Designing a minibinder for a DUF4279 domain-containing protein

How can a small helical protein cover a surface where positive charges lie among oily side chains? This site, on a DUF4279 domain-containing protein from Myxococcia, mixes arginines, aromatic rings and some acids across its strands and loops. A binder must shield the nonpolar parts from water without leaving buried charges unpaired.

Target sequence: MAAIARVRASLRVFGDSLEPEEVSALLGRDPTRCHRKGDPRRSDGSGKTRAVEPTGAWILDSWLPEKAEIEEHAEALLAAVSNDSDEWASLTARFSASILCSAFLDQYNEGFELSPRLAQSLADRGLVIAFDVYSGDPEA

Starting binder, 92 residues: MKSFRELYEELYAMLVSGEIDEEEIDDIVDEMQEQLDEILDELEGRDKRFLILLIHRLFEMVDEGDFEDERDRQEFIHKLSQLFRFVERQEQ

All structures and outcomes here are computed rather than measured, so they may be mistaken. Each design makes swaps in the working design, the best binder so far, and those swaps carry forward only if it ranks higher.

1. What does Q74D+E75D do in helix 4, where Gln74 has no steady contact and Glu75 grazes target Arg8 and Phe104? The design ranks higher and becomes the working design. Asp74 stays free, Asp75 rests against target Tyr134, and binder Arg57 gains a salt bridge to target Asp132 and a hydrogen bond to Tyr134. The shorter acids may let neighboring side chains settle more favorably.

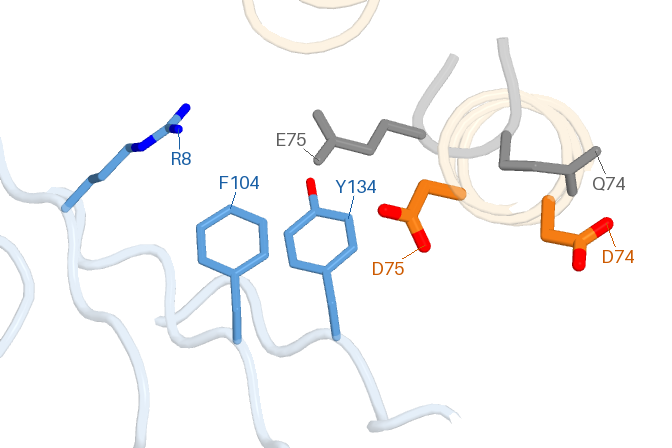
E75D and Q74D with target Arg8, Phe104 and Tyr134, showing old side chains in gray, new ones in orange and target residues in blue. Dashes in these pictures mark polar contacts in a single prediction; some don't hold up in repeat predictions, and the text doesn't count them.

2. How does L40P+R49K+M61L fare, given that Leu40 lies against target Pro54, Arg49 brushes target Ser96 and Val128, and Met61 meets target Tyr134? It ranks far lower, and no reliable binding arrangement emerges. Proline could disrupt helix 2, although its effect cannot be separated from the other swaps.

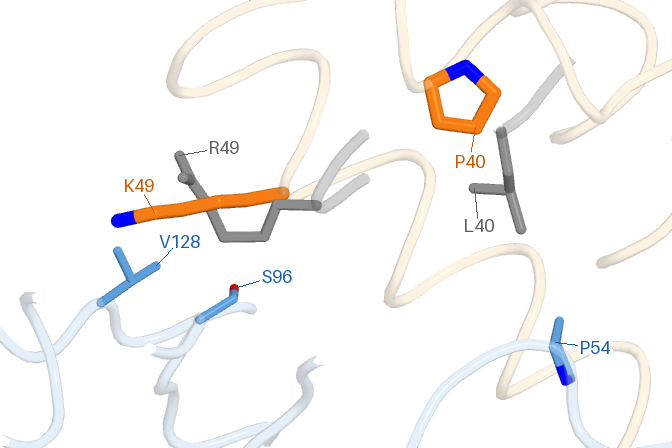
R49K and L40P with target Pro54, Ser96 and Val128.

3. Binder Asp27 pairs with target Arg50, while Arg49 skims target Ser96 and Glu64 skims target Arg8. What follows from D27G+R49V+E64F? The calculation disfavors it. Val49 settles against Ser96, but Gly27 and Phe64 find no lasting partner. The lost salt bridge and a flexible glycine within a helix are plausible costs.

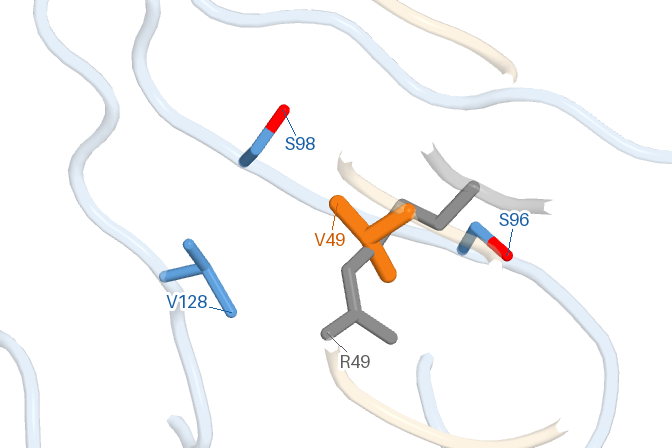
R49V with target Ser96, Ser98 and Val128.

4. Binder Gln33 hydrogen-bonds to target Arg41 and the target's Val52 backbone, while Glu23 and Glu64 only graze target Lys48 and Arg8, respectively. Does E23A+Q33E+E64Q help? It is predicted to bind worse. Glu33 forms a salt bridge with Arg41, but the backbone bond disappears, as does binder Asp30's bridge to target Arg50. The new pairing may not repay those losses.

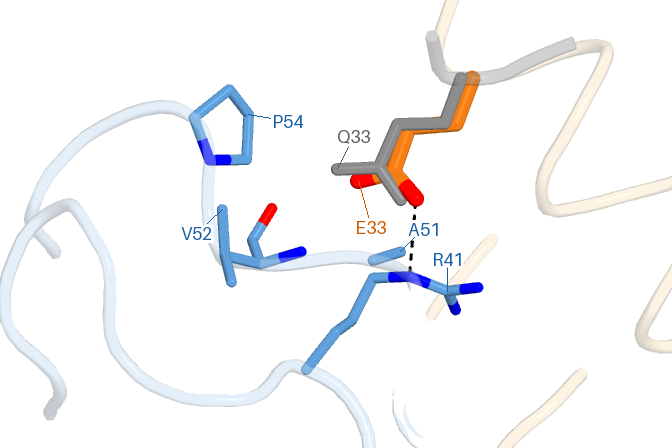
Q33E with target Arg41, Ala51, Val52 and Pro54.

5. What happens with L40V+E60I, where Leu40 contacts target Pro54 and Glu60 forms salt bridges with target Arg12 and Arg33? The design is strongly disfavored, with no dependable placement on the target. Isoleucine cannot balance those arginines, a likely cost, though the smaller valine may contribute.

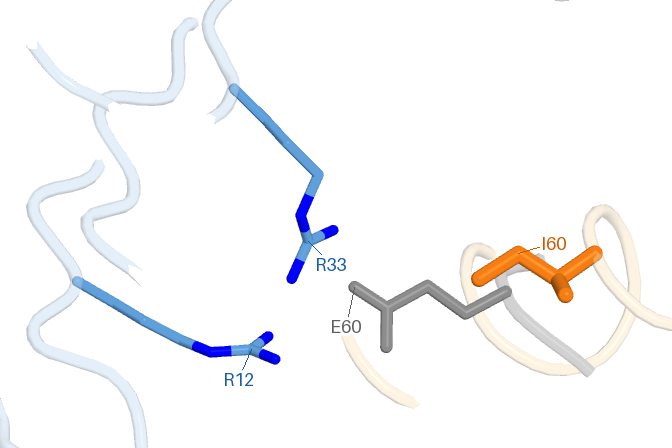
E60I with target Arg12 and Arg33.

6. Binder Tyr12 has no steady partner, Leu53 leans on target Phe14, and Phe59 lies against target Arg41. Where does Y12K+L53Q+F59W rank? Higher, making it the working design. Lys12 stays free, Gln53 keeps the Phe14 contact while hydrogen-bonding to target Ser98, and Trp59 covers Arg41. Either the added bond or a broader ring beside the arginine's positive charge could explain the gain.

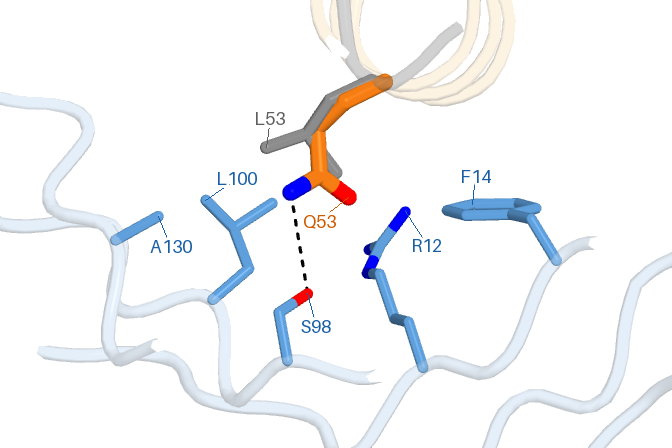
L53Q with target Phe14, Ser98 and Leu100.

7. Neither Phe50 in helix 3 nor Asp69 in the following loop steadily touches the target. What does F50R+D69N do? It ranks lower. Neither new side chain finds a partner, although binder His56 gains a hydrogen bond to target Arg12. The contacts do not explain the decline.

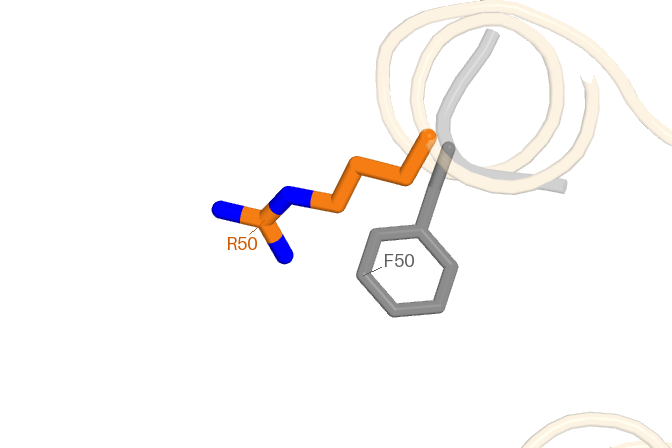
F50R, with no target residue close enough to draw.

8. Binder Val29 brushes target Arg41, Asp30 pairs with target Arg41 and Arg50, and Arg71 sits near target Arg6 while bonding to the target's Leu105 backbone. Is V29Y+D30E+R71H an improvement? The calculation disfavors it. Tyr29 makes no steady contact, Glu30 keeps only Arg50, and His71 meets target Pro138. Losing the Arg41 bridge and backbone bond may outweigh any relief from repulsion near Arg6.

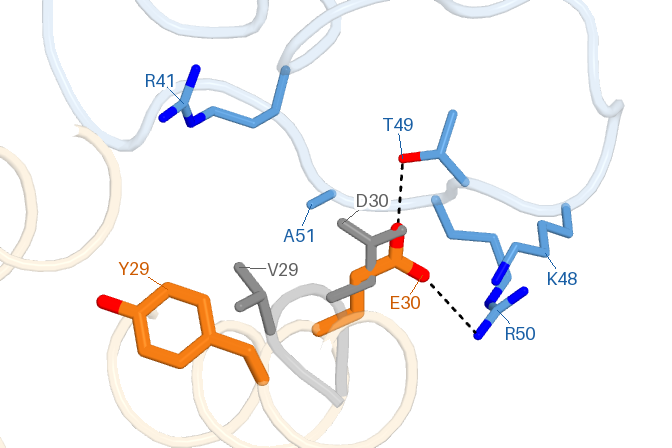
D30E and V29Y with target Arg41, Arg50 and Ala51.

9. How about Q33G+R49E+I52L, when Gln33 rests on target Ala51 and Pro54, Arg49 on target Ser96, and Ile52 on target Phe14 and Thr55? Predicted binding is far worse. None of the replacements holds a steady contact. Glycine removes a side chain and leucine branches differently from isoleucine, so poorer fit is a likely contributor.

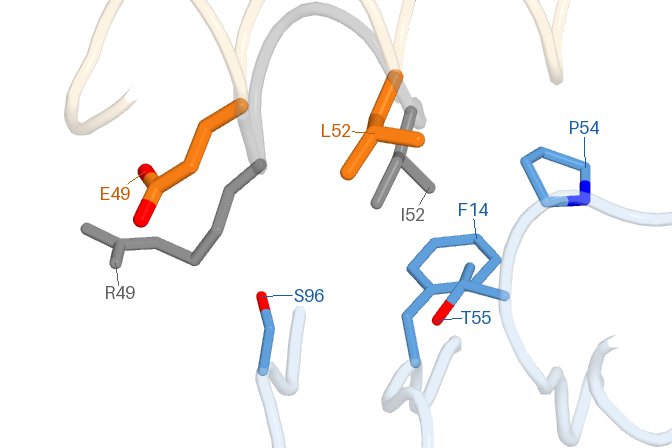
I52L and R49E with target Phe14, Thr55 and Ser96.

10. Binder Lys48 forms a salt bridge with target Asp16, as binder Asp63 does with target Arg42. What comes of K48G+D63V? It ranks far lower. Val63 touches target Arg41, but both bridges vanish and helix 2 loses contacts with target Arg50 and Ala51. Those charge pairs may help position the binder.

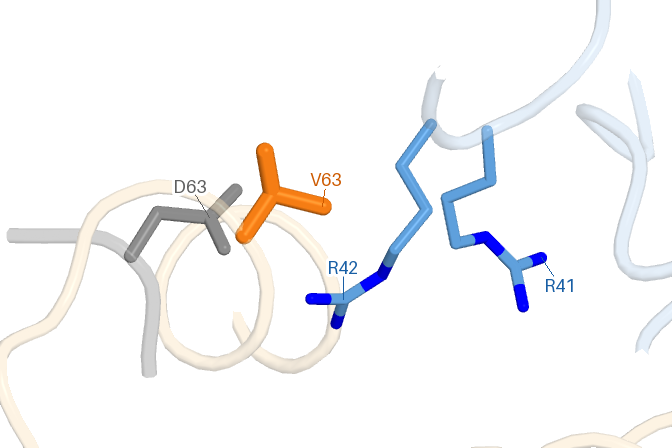
D63V with target Arg41 and Arg42.

11. Binder Gln53 engages target Phe14 and Ser98, Met61 touches target Tyr134, and binder Glu64 has no steady partner. Does Q53K+M61S+E64D suit the site? The calculation strongly disfavors it and cannot place the binder reliably. Lysine near target Arg12 might be repelled, and serine offers less nonpolar surface than methionine, but neither effect is isolated.

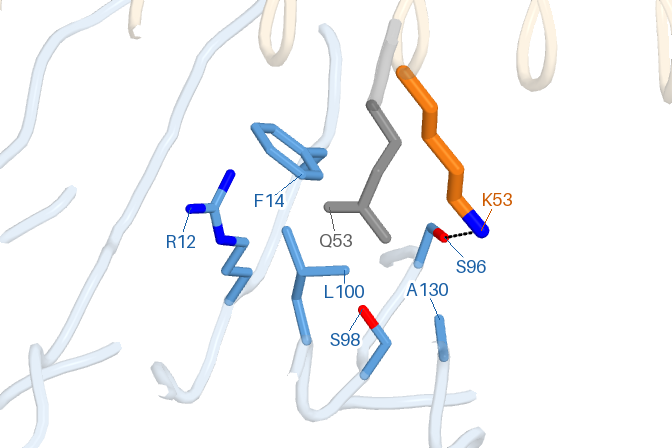
Q53K with target Arg12, Phe14, Ser98 and Leu100.

12. What does D26S+Q33E bring, with Asp26 paired to target Arg42 and Gln33 against target Ala51 and Pro54? It is predicted to bind far worse. Glu33 again pairs with target Arg41, but Ser26 is unengaged, and binder Asp27 and Asp30 lose their bridges to target Arg50. Where the acids sit along helix 2 seems to matter, since net charge is unchanged.

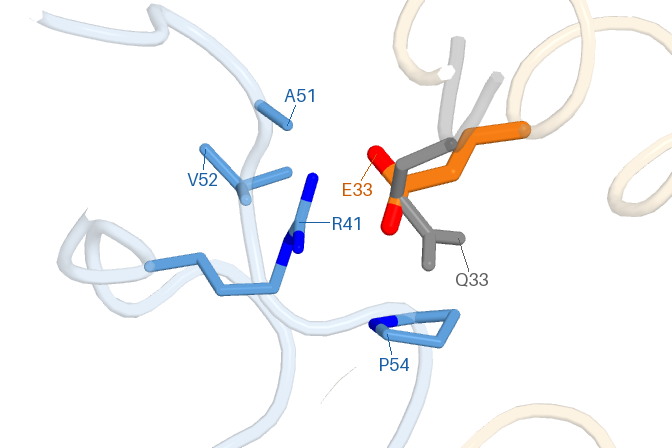
Q33E with target Arg41, Ala51, Val52 and Pro54.

13. Binder Phe50 and His78 lack steady contacts, while Lys79 pairs with target Asp132 and touches target Tyr134. How does F50R+H78Y+K79V fare? It ranks far higher and becomes the working design. Tyr78 nestles among target Phe104, Tyr134 and Pro138 and hydrogen-bonds to the target's Gly136 backbone. Binder Arg50 takes over Asp132, Val79 only grazes Tyr134, and helix 1 reaches target Glu139 and Ala140. Arg50 finds no partner in design 7, so its role may depend on removing Lys79. No swap earns the credit alone.

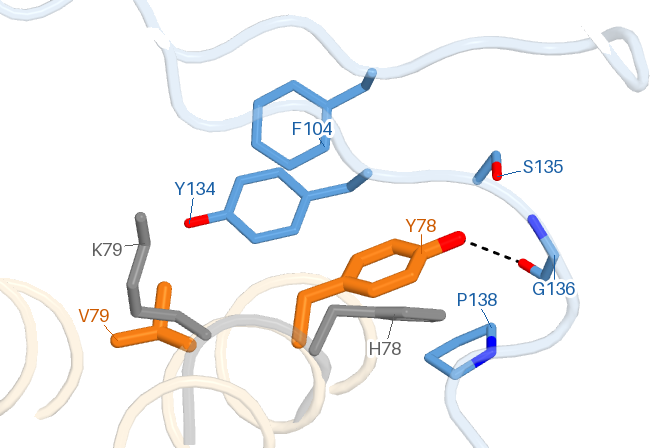
H78Y and K79V with target Phe104, Tyr134, Gly136 and Pro138, the old binder overlaid on the new pose.

14. Binder Lys12 now touches target Glu139 and bonds to the target's Ala140 backbone, while Glu64 pairs with target Arg33 near target Asp61. What is the effect of K12M+E64D? The design ranks lower. Asp64 keeps the salt bridge, but Met12 makes no steady contact, suggesting that the link to the target's tail is useful.

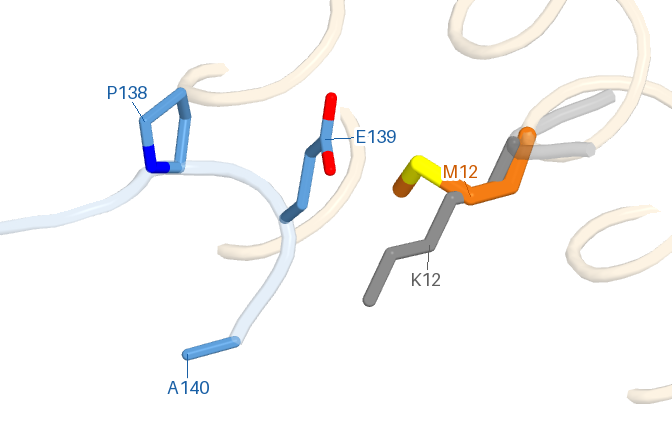
K12M with target Pro138, Glu139 and Ala140.

15. Binder His56 lies against target Phe14 and hydrogen-bonds to target His35, while Asp75 pairs with target Arg6 and touches target Phe104. Does H56R+D75S help? Predicted binding is far worse, with no trustworthy arrangement of the complex. Adding a positive charge and removing an acid probably both suit this arginine-rich face poorly.

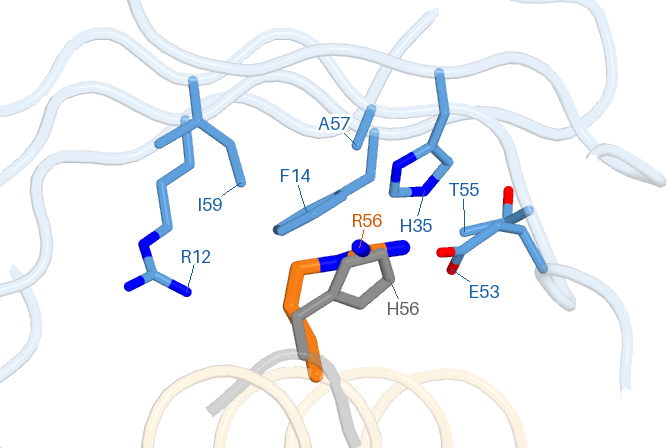
H56R with target Arg12, Phe14 and His35.

16. Where does D27T+R49V+V79S rank, given that Asp27, Arg49 and Val79 only skim target Lys48, Ser96 and Tyr134, respectively? Far lower. Val49 rests on Ser96, Thr27 is free and Ser79 still skims Tyr134. Elsewhere, binder Lys12 and His56 lose their hydrogen bonds to the target, and Gln53 leaves target Leu100. The cost may therefore come indirectly, through a shifted fit.

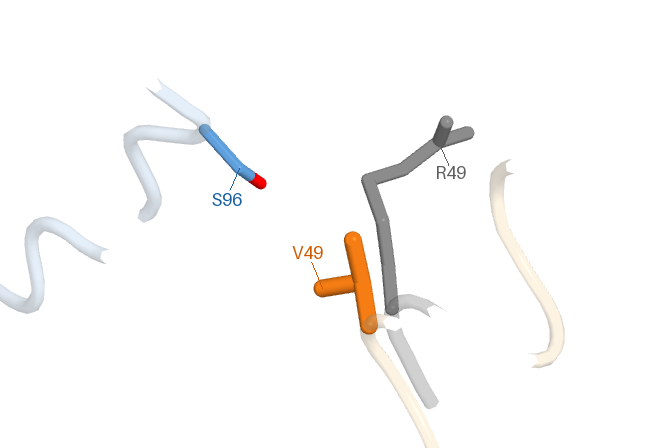
R49V with target Ser96.

17. Binder Asp27 grazes target Lys48, Gln53 meets target Leu100, and Tyr78 sits among target Phe104, Tyr134 and Pro138, bonded to the target's Gly136 backbone. What does D27E+Q53H+Y78L do? The calculation disfavors it. Glu27 is free, and His53 keeps Leu100 while hydrogen-bonding to target Asp132. Leu78 retains the nonpolar contacts but loses the backbone bond, hinting that tyrosine supplies more than bulk.

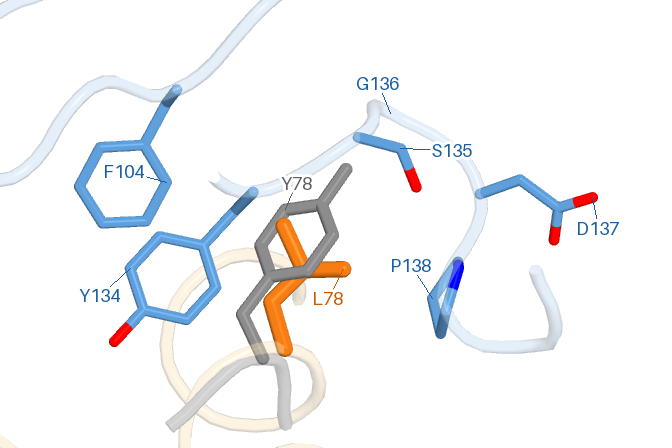
Y78L with target Phe104, Tyr134, Gly136 and Pro138.

The best overall is design 13, which ranks far higher than the start and carries Y12K+F50R+L53Q+F59W+Q74D+E75D+H78Y+K79V.

Final sequence: MKSFRELYEELKAMLVSGEIDEEEIDDIVDEMQEQLDEILDELEGRDKRRLIQLIHRLWEMVDEGDFEDERDRDDFIYVLSQLFRFVERQEQ

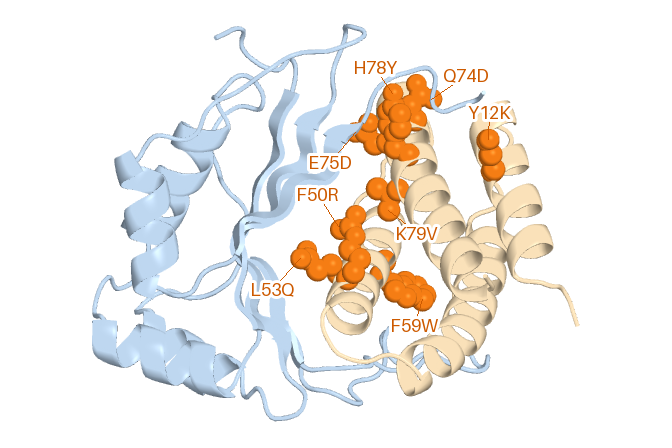
The final complex, with the target pale blue, the binder pale orange and side chains that differ from the start as orange spheres.

What does this target want from a binder? The predictions favor acids facing its arginines: Asp26 at target Arg42, Asp63 at target Arg41 and Arg42, Glu60 at target Arg12 and Arg33, and Asp75 at target Arg6. They also favor close nonpolar contact, with Leu40 on target Pro54, Ile52 on target Phe14, and the ring of Trp59 against target Arg41. Some positions seem best served by side chains that both fit snugly and hydrogen-bond: His56 at target Phe14 and His35, Tyr78 beside target Phe104 and Gly136, and Lys12 at the target's tail. Positive charge also has a place opposite target Asp132, where binder Arg50 supplies it.

The predictions disfavor designs that put proline or glycine into the contacting helices, remove paired acids, replace binder Gln33 with glutamate, or add positive charge at binder positions 53 or 56. Because the swaps always come in groups, each of these preferences remains an inference.